# Mutating a nanobody against arsenate reductase

The binder covers a mostly helical surface of arsenate reductase from a Porticoccaceae bacterium, where hydrophobic side chains lie among polar and acidic ones. It is a nanobody of 122 residues and reaches this surface with all three binding loops, CDR1, CDR2 and CDR3.

Target sequence: MDYIYGIKTCDKVKKAVSWLQNNGVEYQYVDLRSKTFDNSKVDDWLRQVGSEQLLNKKSRTWRNLDESITSNIQDSHILSLLVEYPTLIKRPILESSDKLIIDFDEEKYLTFYTKKR

Starting binder: QVQLVESGGGLVQAGGSLRLSCAASGRTSSILAMGWFRQAPGKERDIVAAIKVFTPETYYADSVKGRFTISRDNAKNTVYLQMNSLKPEDTAVYYCNAEHISSRTLKKVYSWGQGTQVTVSS

This is the structural model for those sequences.
Amino acid sequence: MDYIYGIKTCDKVKKAVSWLQNNGVEYQYVDLRSKTFDNSKVDDWLRQVGSEQLLNKKSRTWRNLDESITSNIQDSHILSLLVEYPTLIKRPILESSDKLIIDFDEEKYLTFYTKKR
Amino acid sequence: QVQLVESGGGLVQAGGSLRLSCAASGRTSSILAMGWFRQAPGKERDIVAAIKVFTPETYYADSVKGRFTISRDNAKNTVYLQMNSLKPEDTAVYYCNAEHISSRTLKKVYSWGQGTQVTVSS
Repeated sequence: MDYIYGIKTCDKVKKAVSWLQNNGVEYQYVDLRSKTFDNSKVDDWLRQVGSEQLLNKKSRTWRNLDESITSNIQDSHILSLLVEYPTLIKRPILESSDKLIIDFDEEKYLTFYTKKR
Repeated sequence: QVQLVESGGGLVQAGGSLRLSCAASGRTSSILAMGWFRQAPGKERDIVAAIKVFTPETYYADSVKGRFTISRDNAKNTVYLQMNSLKPEDTAVYYCNAEHISSRTLKKVYSWGQGTQVTVSS
């Protein structure tokens, strides 16, 4: 069972879901803003890929942060920041076994699932 | 895992000013917002003002708008409440509050200070 994490209204998330469906991949969608979303996943992702790969600095949410935060963001704040503001998480996130693919790219998805076979 | 210590309360005449301080310690990097609540005798504890850590957002109760100013010093993990044009109705115990992320559950939880008395005489 593979998992795709995102926010339902995000275009890249919609594209990734469509790609998985069209390619017959068994997956479960998990919404990052759901009350049932386990915030320990964010902690696990931070440990796995680091904040630079996970943090969405192109979002409106990032632009609304206090300049004192964005100019000198500390690792100690990042978990709390991402838990409070899920739109700061790059999406979609594809999780298959212990592998993560951050962001949607058709060629990366195709390559991954071809090798997975 | 977050401790809060208030200071700056006291007795002041109506029209006067006081500045409250609240120093946070412990897991301060988990703090999302800090604020002040007050409780007068026989009344419920009501919010006075709040400030977010990650955005410039502030909140004030209608009864204190224009008279009170909340500010923070992130380097010191300290929040201040500047109280001007004080009225007898502002008499209360003022409590510092912090909204933060629990290390155990990774959910929002709240910590409270022990309170500081503000008394405004007419």

All structures and binding outcomes here are computed predictions, not measurements. Numbering runs sequentially along each chain and follows no antibody scheme. Mutations are always in the binder, and each mutant is made from and compared with the running best, initially the starting binder.

1. Does a mutant with threonine 55 to isoleucine and leucine 106 to glycine bind the target better or worse than the running best? Worse; predicted binding drops. In CDR2, Ile55 touches target Leu65 as threonine does. In CDR3, Gly106 keeps a backbone hydrogen bond to target Asn39 but has no side chain to rest against Asn39 and Ser40, which probably accounts for the loss.

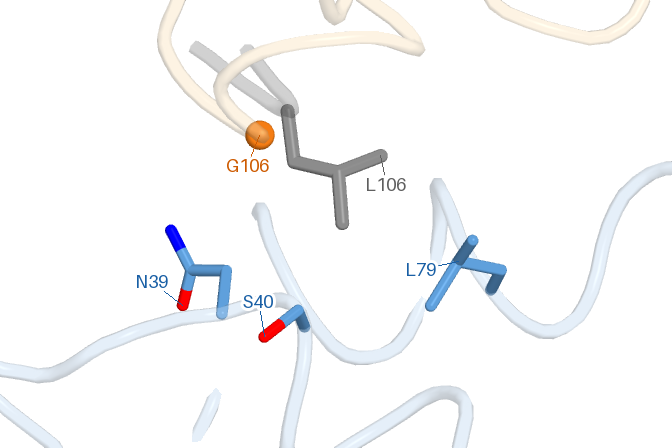
Leucine 106 to glycine is shown with the old side chain gray, the new residue orange, and target Asn39, Ser40 and Leu79 blue. Each close-up shows one of several predicted models, with close polar atoms joined by dashes; the text goes by what most predictions agree on, which may be fewer bonds.

2. Is threonine 55 to tryptophan with leucine 106 to threonine affinity-enhancing, affinity-reducing or neutral? Strongly affinity-reducing, by prediction. The mutant cannot be placed reliably on the target, so its contacts are unknown. Bulky tryptophan may crowd target Leu65, and threonine offers less hydrophobic surface than leucine, but both explanations are conjecture.

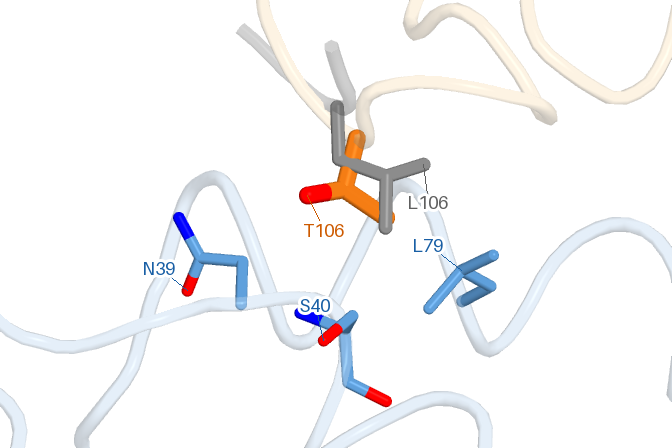
Leucine 106 to threonine is shown beside target Asn39, Ser40 and Leu79.

3. What do leucine 106 to glycine and lysine 108 to arginine do to affinity? They lower predicted affinity sharply. No dependable binding position emerges. Glycine removes the side chain that meets target Asn39 and Ser40, and whether arginine preserves lysine's salt bridge to target Glu84 cannot be told.

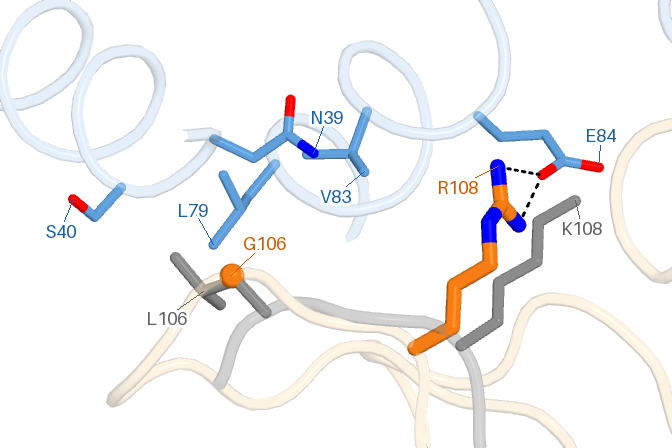
Leucine 106 to glycine and lysine 108 to arginine appear with target Asn39, Ser40 and Glu84.

4. What is the net effect of serine 30 to tyrosine and leucine 106 to phenylalanine? Essentially none is predicted, so the running best stays. In CDR1, Ser30 only grazes target Ser80, whereas Tyr30 lies against target Leu79. Phe106 keeps leucine's contacts and adds target Asp43 and Leu79, while binder Ser29 gains a backbone hydrogen bond to target Ser80. These added contacts do not explain the flat result.

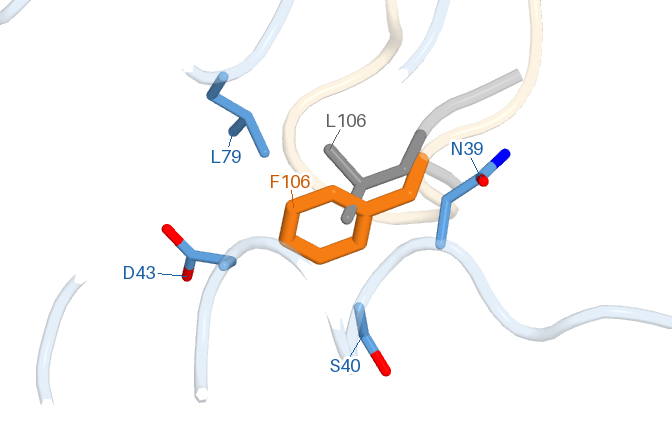
Leucine 106 to phenylalanine is shown with target Asn39, Ser40, Asp43 and Leu79.

5. Does binding go down with serine 29 to alanine, leucine 32 to isoleucine, phenylalanine 54 to tyrosine and threonine 55 to asparagine? Yes, it is predicted to drop. Ala29 lacks the hydroxyl that bonds to the backbone of target Ser76. Ile32 and Tyr54 both lose touch with target Ser80, and Asn55 trades target Leu65 for Tyr85. Binder Pro56 gains contact with target Asp66, and binder Glu99 no longer sits near the like-charged target Glu84, but these apparently fail to compensate.

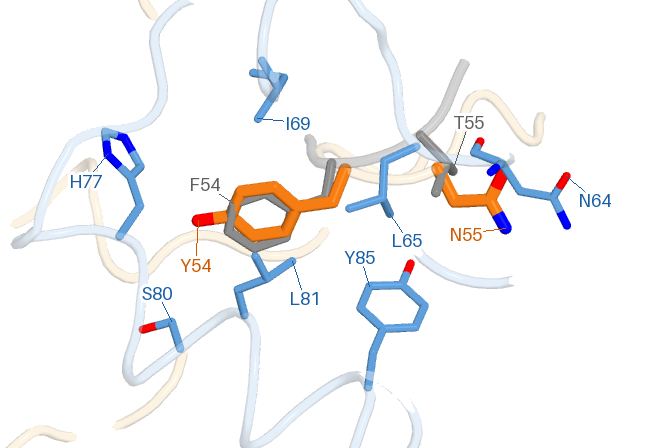
Phenylalanine 54 to tyrosine and threonine 55 to asparagine appear with target Leu65, Ser80 and Tyr85.

6. Does a mutant with phenylalanine 54 to tyrosine and lysine 108 to arginine bind better or worse? Worse, according to the prediction. Arg108 keeps the salt bridge to target Glu84. Tyr54 stays among target Ile69, His77, Leu81 and Tyr85 and adds a hydrogen bond to the His77 backbone, but again loses Ser80. A hydroxyl may be costly to bury in this largely hydrophobic pocket, although arginine could share the blame.

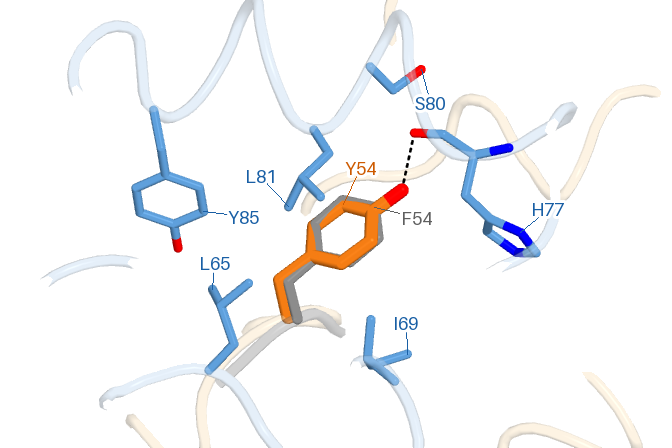
Phenylalanine 54 to tyrosine is shown among target Ile69, His77, Ser80, Leu81 and Tyr85.

7. Is threonine 55 to isoleucine with tyrosine 110 to aspartate affinity-enhancing, affinity-reducing or neutral? It is predicted to enhance affinity and becomes the running best. Where threonine meets only target Leu65, Ile55 now also reaches Asn64 and Tyr85, and binder Pro56 settles against target Asp66. The larger hydrophobic side chain plausibly covers this patch better. However, Ile55 lacks that reach in the first mutant, and position 110 may help indirectly despite making no lasting target contact before or after.

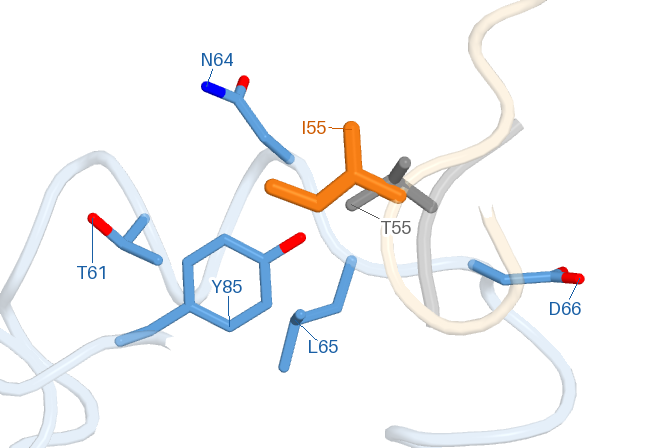
Threonine 55 to isoleucine is shown with target Asn64, Leu65, Asp66 and Tyr85.

8. What do serine 29 to asparagine and leucine 106 to isoleucine do to affinity? They raise predicted affinity, and both are carried forward. Serine bonds to the backbone of target Ser76, whereas asparagine, whose amide both donates and accepts hydrogen bonds, engages target Gln74, Ser76 and His77. Ile106 gives up the backbone bond to target Asn39 but stays against Asn39 and Ser40 and reaches hydrophobic Leu79. Either mutation could supply the gain.

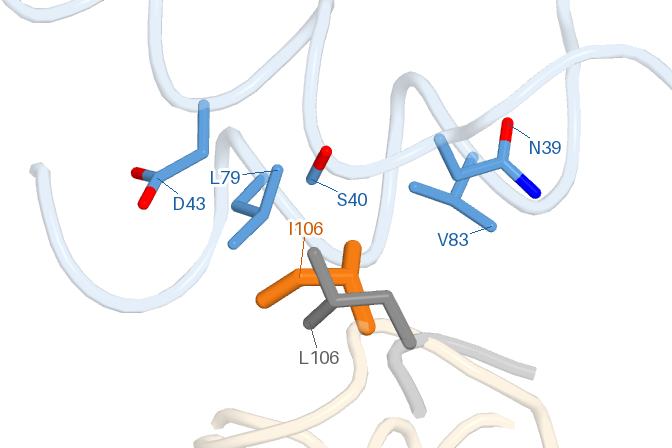
Leucine 106 to isoleucine is shown with target Asn39, Ser40 and Leu79.

9. What is the net effect of asparagine 29 to serine and proline 56 to serine? A net loss in predicted binding. Ser29 gives up the hydrogen bonds to target Gln74 and His77. Ser56 replaces proline's packing against target Asp66 with a hydrogen bond, but binder Ile55 loses target Asn64, and the binder's framework Asn74 loses its bond to Asp66. Proline's rigidity may help hold CDR2 in place.

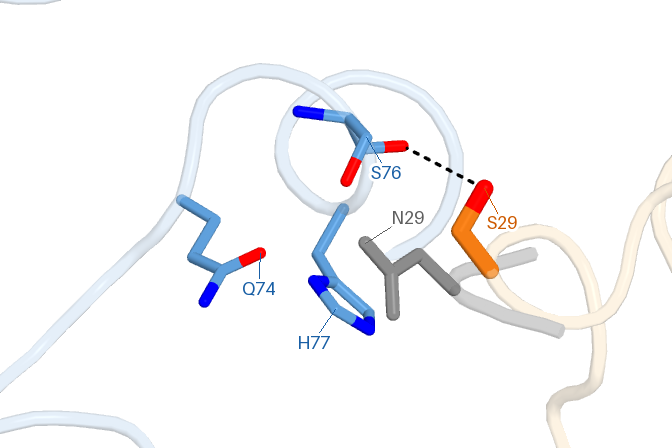
Asparagine 29 to serine is shown beside target Gln74, Ser76 and His77.

10. Does binding go down with leucine 32 to phenylalanine and isoleucine 106 to leucine? Yes, computed binding drops steeply. Phe32 keeps target Glu84 but loses Ser80, although binder Ser30 gains a backbone hydrogen bond there. Leu106 recovers the backbone bond to target Asn39 and trades Leu79 for Asp43. Since earlier running bests accommodate Leu106, a poorly fitting ring at 32 may explain much of the drop.

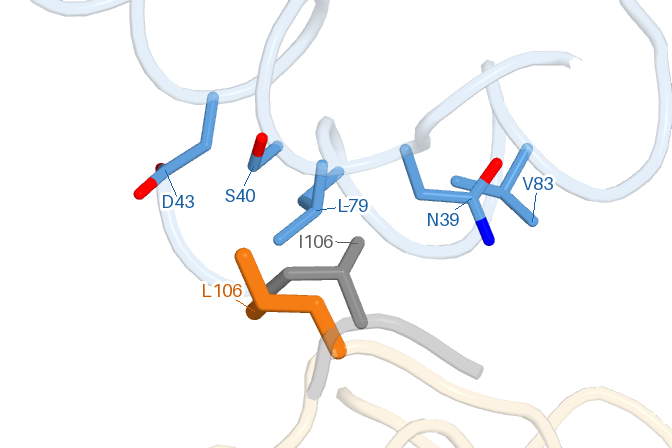
Isoleucine 106 to leucine is shown with target Asn39, Ser40, Asp43 and Leu79.

11. With asparagine 29 changed to serine and isoleucine 106 to glycine, does the mutant bind the target better or worse than the running best? Far worse, by prediction. Ser29 loses the hydrogen bonds to target Gln74 and His77. Gly106 merely brushes target Asn39, where isoleucine covers Asn39, Ser40 and Leu79. Weakening CDR1 and CDR3 together probably explains the size of the loss.

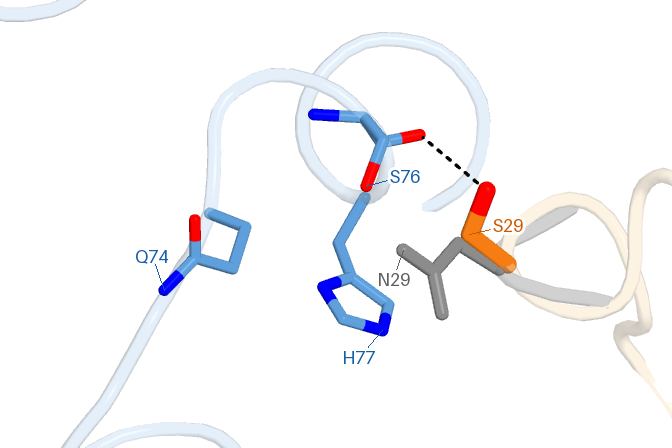
Asparagine 29 to serine appears with target Gln74, Ser76 and His77.

12. Do asparagine 29 to serine, leucine 32 to phenylalanine, serine 102 to glutamate and serine 103 to glycine enhance affinity, reduce it or leave it alone? They greatly reduce predicted affinity. Ser29 retains only target Ser76, and Phe32 again loses target Ser80 while binder Ser30 gains a backbone bond to it. Positions 102 and 103 make no consistent target contact in either form, so suspicion falls mainly on CDR1.

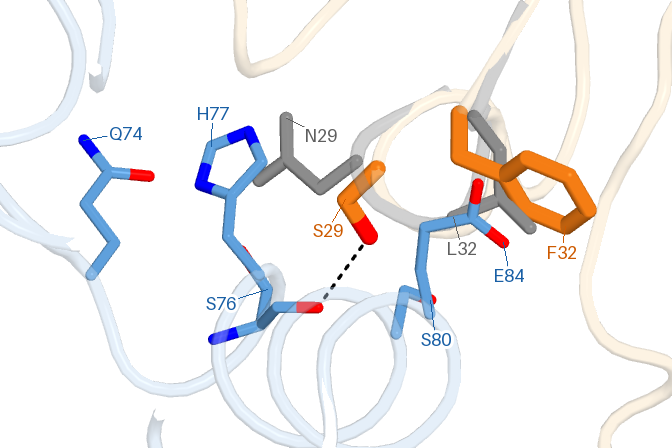
Asparagine 29 to serine and leucine 32 to phenylalanine appear with target Ser76, His77, Ser80 and Glu84.

13. What do valine 53 to histidine and phenylalanine 54 to leucine do to affinity? They lower modelled affinity sharply. Position 53 only skims target Asp66 and Ile69 either way. Leu54 keeps the backbone bond to target Asp66 but loses His77 and Ser80, suggesting that it underfills the pocket. Binder Ile55 loses target Asn64, and binder Pro56 and Asn74 let go of Asp66, which instead forms a salt bridge with binder Arg72.

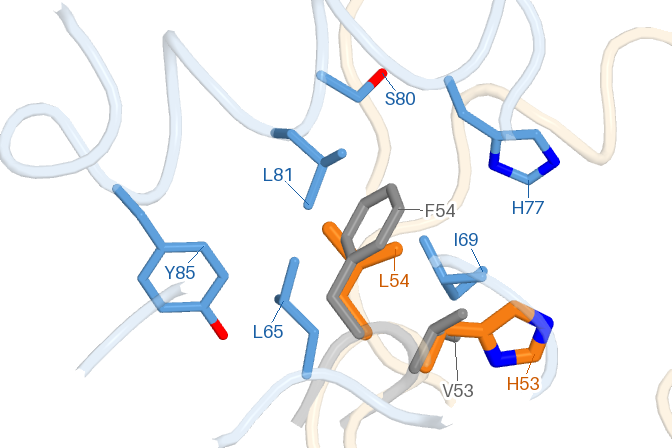
Valine 53 to histidine and phenylalanine 54 to leucine appear with target Ile69, His77, Ser80 and Leu81.

14. What is the net effect of asparagine 29 to serine, leucine 32 to histidine, phenylalanine 54 to leucine and isoleucine 101 to leucine? A large net loss in predicted binding. The complex is too uncertain to show new contacts. In the running best, binder Leu32, Phe54 and Ile101 all converge on target Ser80, so replacing them together may disrupt the centre of the interface.

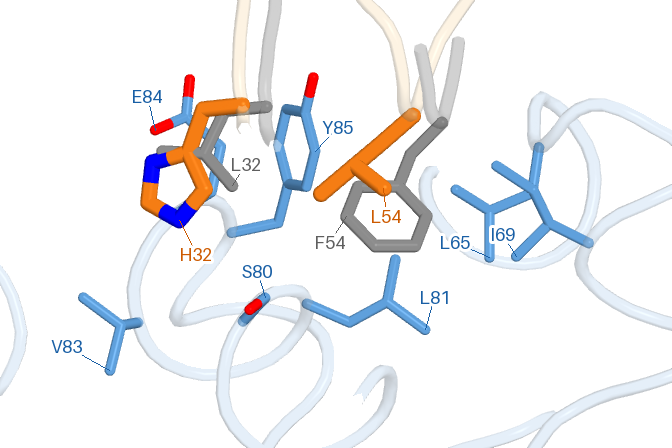
Phenylalanine 54 to leucine and leucine 32 to histidine appear with target Ile69, Ser80, Leu81 and Glu84.

15. Does binding go down with glutamate 99 to arginine, histidine 100 to tyrosine, isoleucine 101 to valine and serine 102 to aspartate? No, predicted binding goes up, and this mutant becomes the running best. Replacing Glu99 removes a negative charge near target Glu84, and binder Lys108 now lies against Glu84 as well as pairing with its charge. Val101 keeps isoleucine's contacts with target Ser80 and Val83, while Arg99, Tyr100 and Asp102 have no persistent target partners. Relief of repulsion is a plausible cause, though no mutation is tested alone.

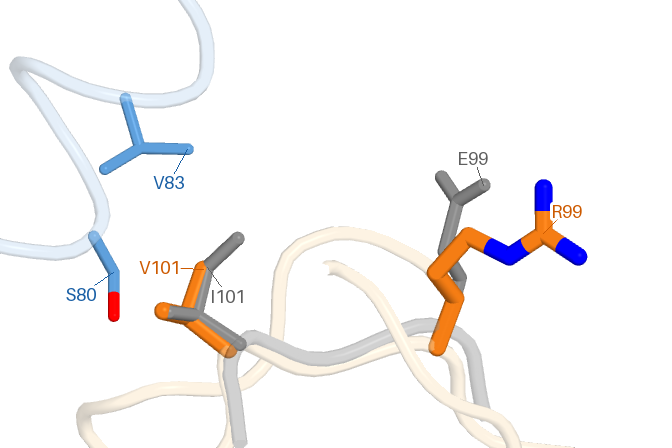
Isoleucine 101 to valine and glutamate 99 to arginine appear with target Ser80 and Val83.

16. Does a mutant with asparagine 29 to serine and isoleucine 106 to leucine bind better or worse? Worse; binding is expected to drop. Asn29 in the running best bonds to target Ser76 and His77, while serine bonds only to the Ser76 backbone. Leu106 regains the backbone bond to target Asn39 and keeps Leu79 but loses Asp43. The regained bond seems insufficient to offset these losses.

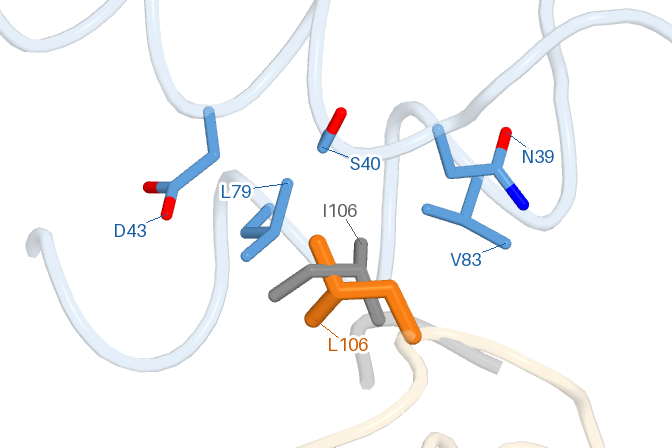
Isoleucine 106 to leucine appears beside target Asn39, Ser40, Asp43 and Leu79.

17. Is asparagine 29 to serine with valine 101 to isoleucine affinity-enhancing, affinity-reducing or neutral? Affinity-reducing, as computed. Ser29 bonds to target Ser76 but no longer to His77. Ile101 touches target Ser80 and Val83 just as valine does, yet binder Lys108 loses its close packing with target Glu84. Both the shorter reach at 29 and the extra bulk at 101 may contribute.

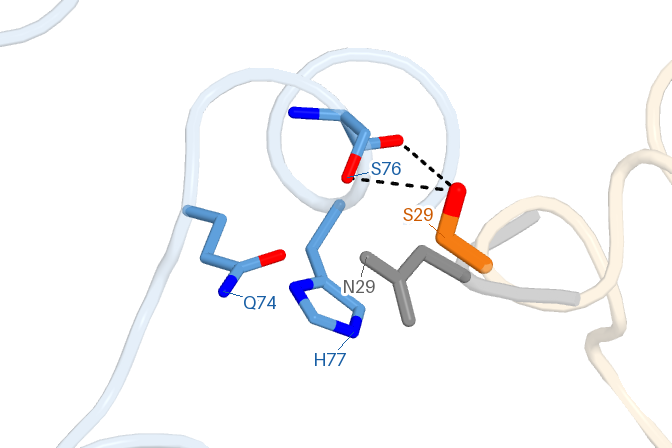
Asparagine 29 to serine is drawn with target Gln74, Ser76 and His77.

18. What do asparagine 29 to alanine, leucine 32 to phenylalanine, isoleucine 55 to leucine and isoleucine 106 to valine do to affinity? They lower predicted affinity greatly. Ala29 forfeits asparagine's hydrogen bonds and its contact with target His77, Phe32 loses target Ser80, and the shorter Val106 misses target Asp43. Leu55 keeps isoleucine's partners, but binder Pro56 and Asn74 release target Asp66. A new contact between binder Lys108 and target Val83 apparently cannot cover such widespread losses.

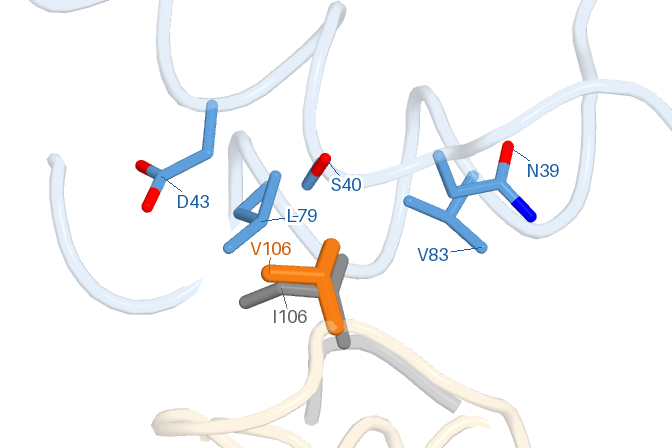
Isoleucine 106 to valine is shown with target Asn39, Ser40, Asp43 and Leu79.

19. What is the net effect of serine 30 to phenylalanine and isoleucine 55 to leucine? A net loss in modelled binding. Phe30 loses serine's backbone hydrogen bond to target Ser80 and makes only glancing contact with Ser76, Leu79 and Ser80. Leu55 still meets target Asn64, Leu65 and Tyr85, but binder Pro56 again parts from target Asp66, hinting that branching at 55 affects the loop's shape.

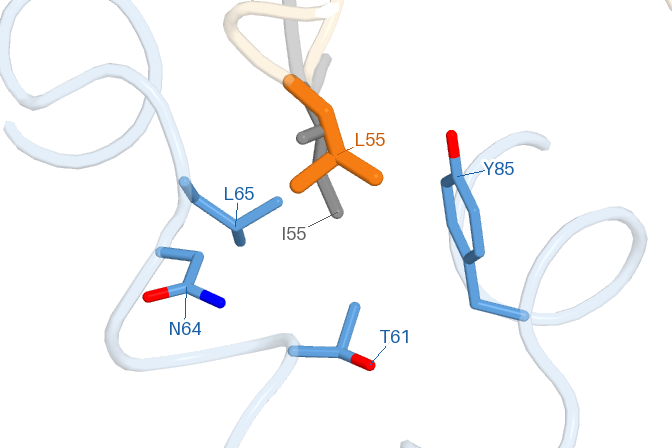
Isoleucine 55 to leucine is shown with target Asn64, Leu65 and Tyr85.

The best design overall is mutant 15, predicted to bind far better than the starting binder, with a confidently modelled interface. It carries serine 29 to asparagine, threonine 55 to isoleucine, glutamate 99 to arginine, histidine 100 to tyrosine, isoleucine 101 to valine, serine 102 to aspartate, leucine 106 to isoleucine and tyrosine 110 to aspartate.

Final binder: QVQLVESGGGLVQAGGSLRLSCAASGRTNSILAMGWFRQAPGKERDIVAAIKVFIPETYYADSVKGRFTISRDNAKNTVYLQMNSLKPEDTAVYYCNARYVDSRTIKKVDSWGQGTQVTVSS

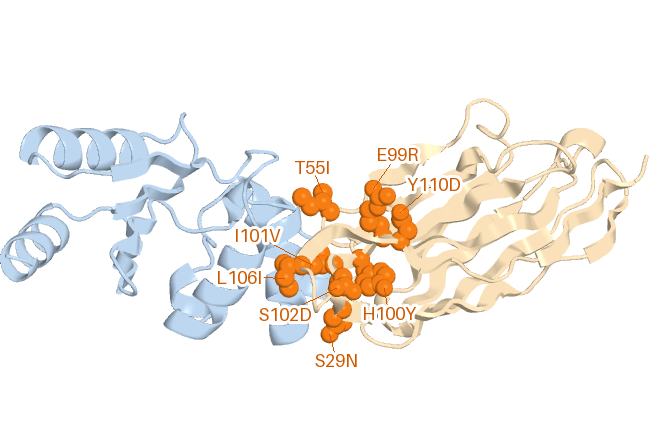
The final complex has the target pale blue, the binder pale orange, and side chains that differ from the start as orange spheres.

Every mutant combines mutations, so the preferences at single positions are inferences. The predictions favor a hydrophobic centre on the binder: Phe54 in the pocket formed by target Ile69, His77, Ser80, Leu81 and Tyr85, with binder Leu32 and Val101 closing around target Ser80. On the flanks they favor isoleucine at 55, against target Asn64, Leu65 and Tyr85, and at 106, against target Asn39, Ser40, Asp43 and Leu79.

For the polar surroundings, they favor an amide at binder position 29 for target Ser76 and His77, a backbone bond from binder Ser30 to target Ser80, and binder Pro56 and Asn74 beside target Asp66. Target Glu84 appears best served by binder Lys108, with no acidic side chain at 99. The predictions argue against glycine at 106, an aromatic ring at 32, tyrosine or leucine at 54, and shortening Asn29 to serine or alanine.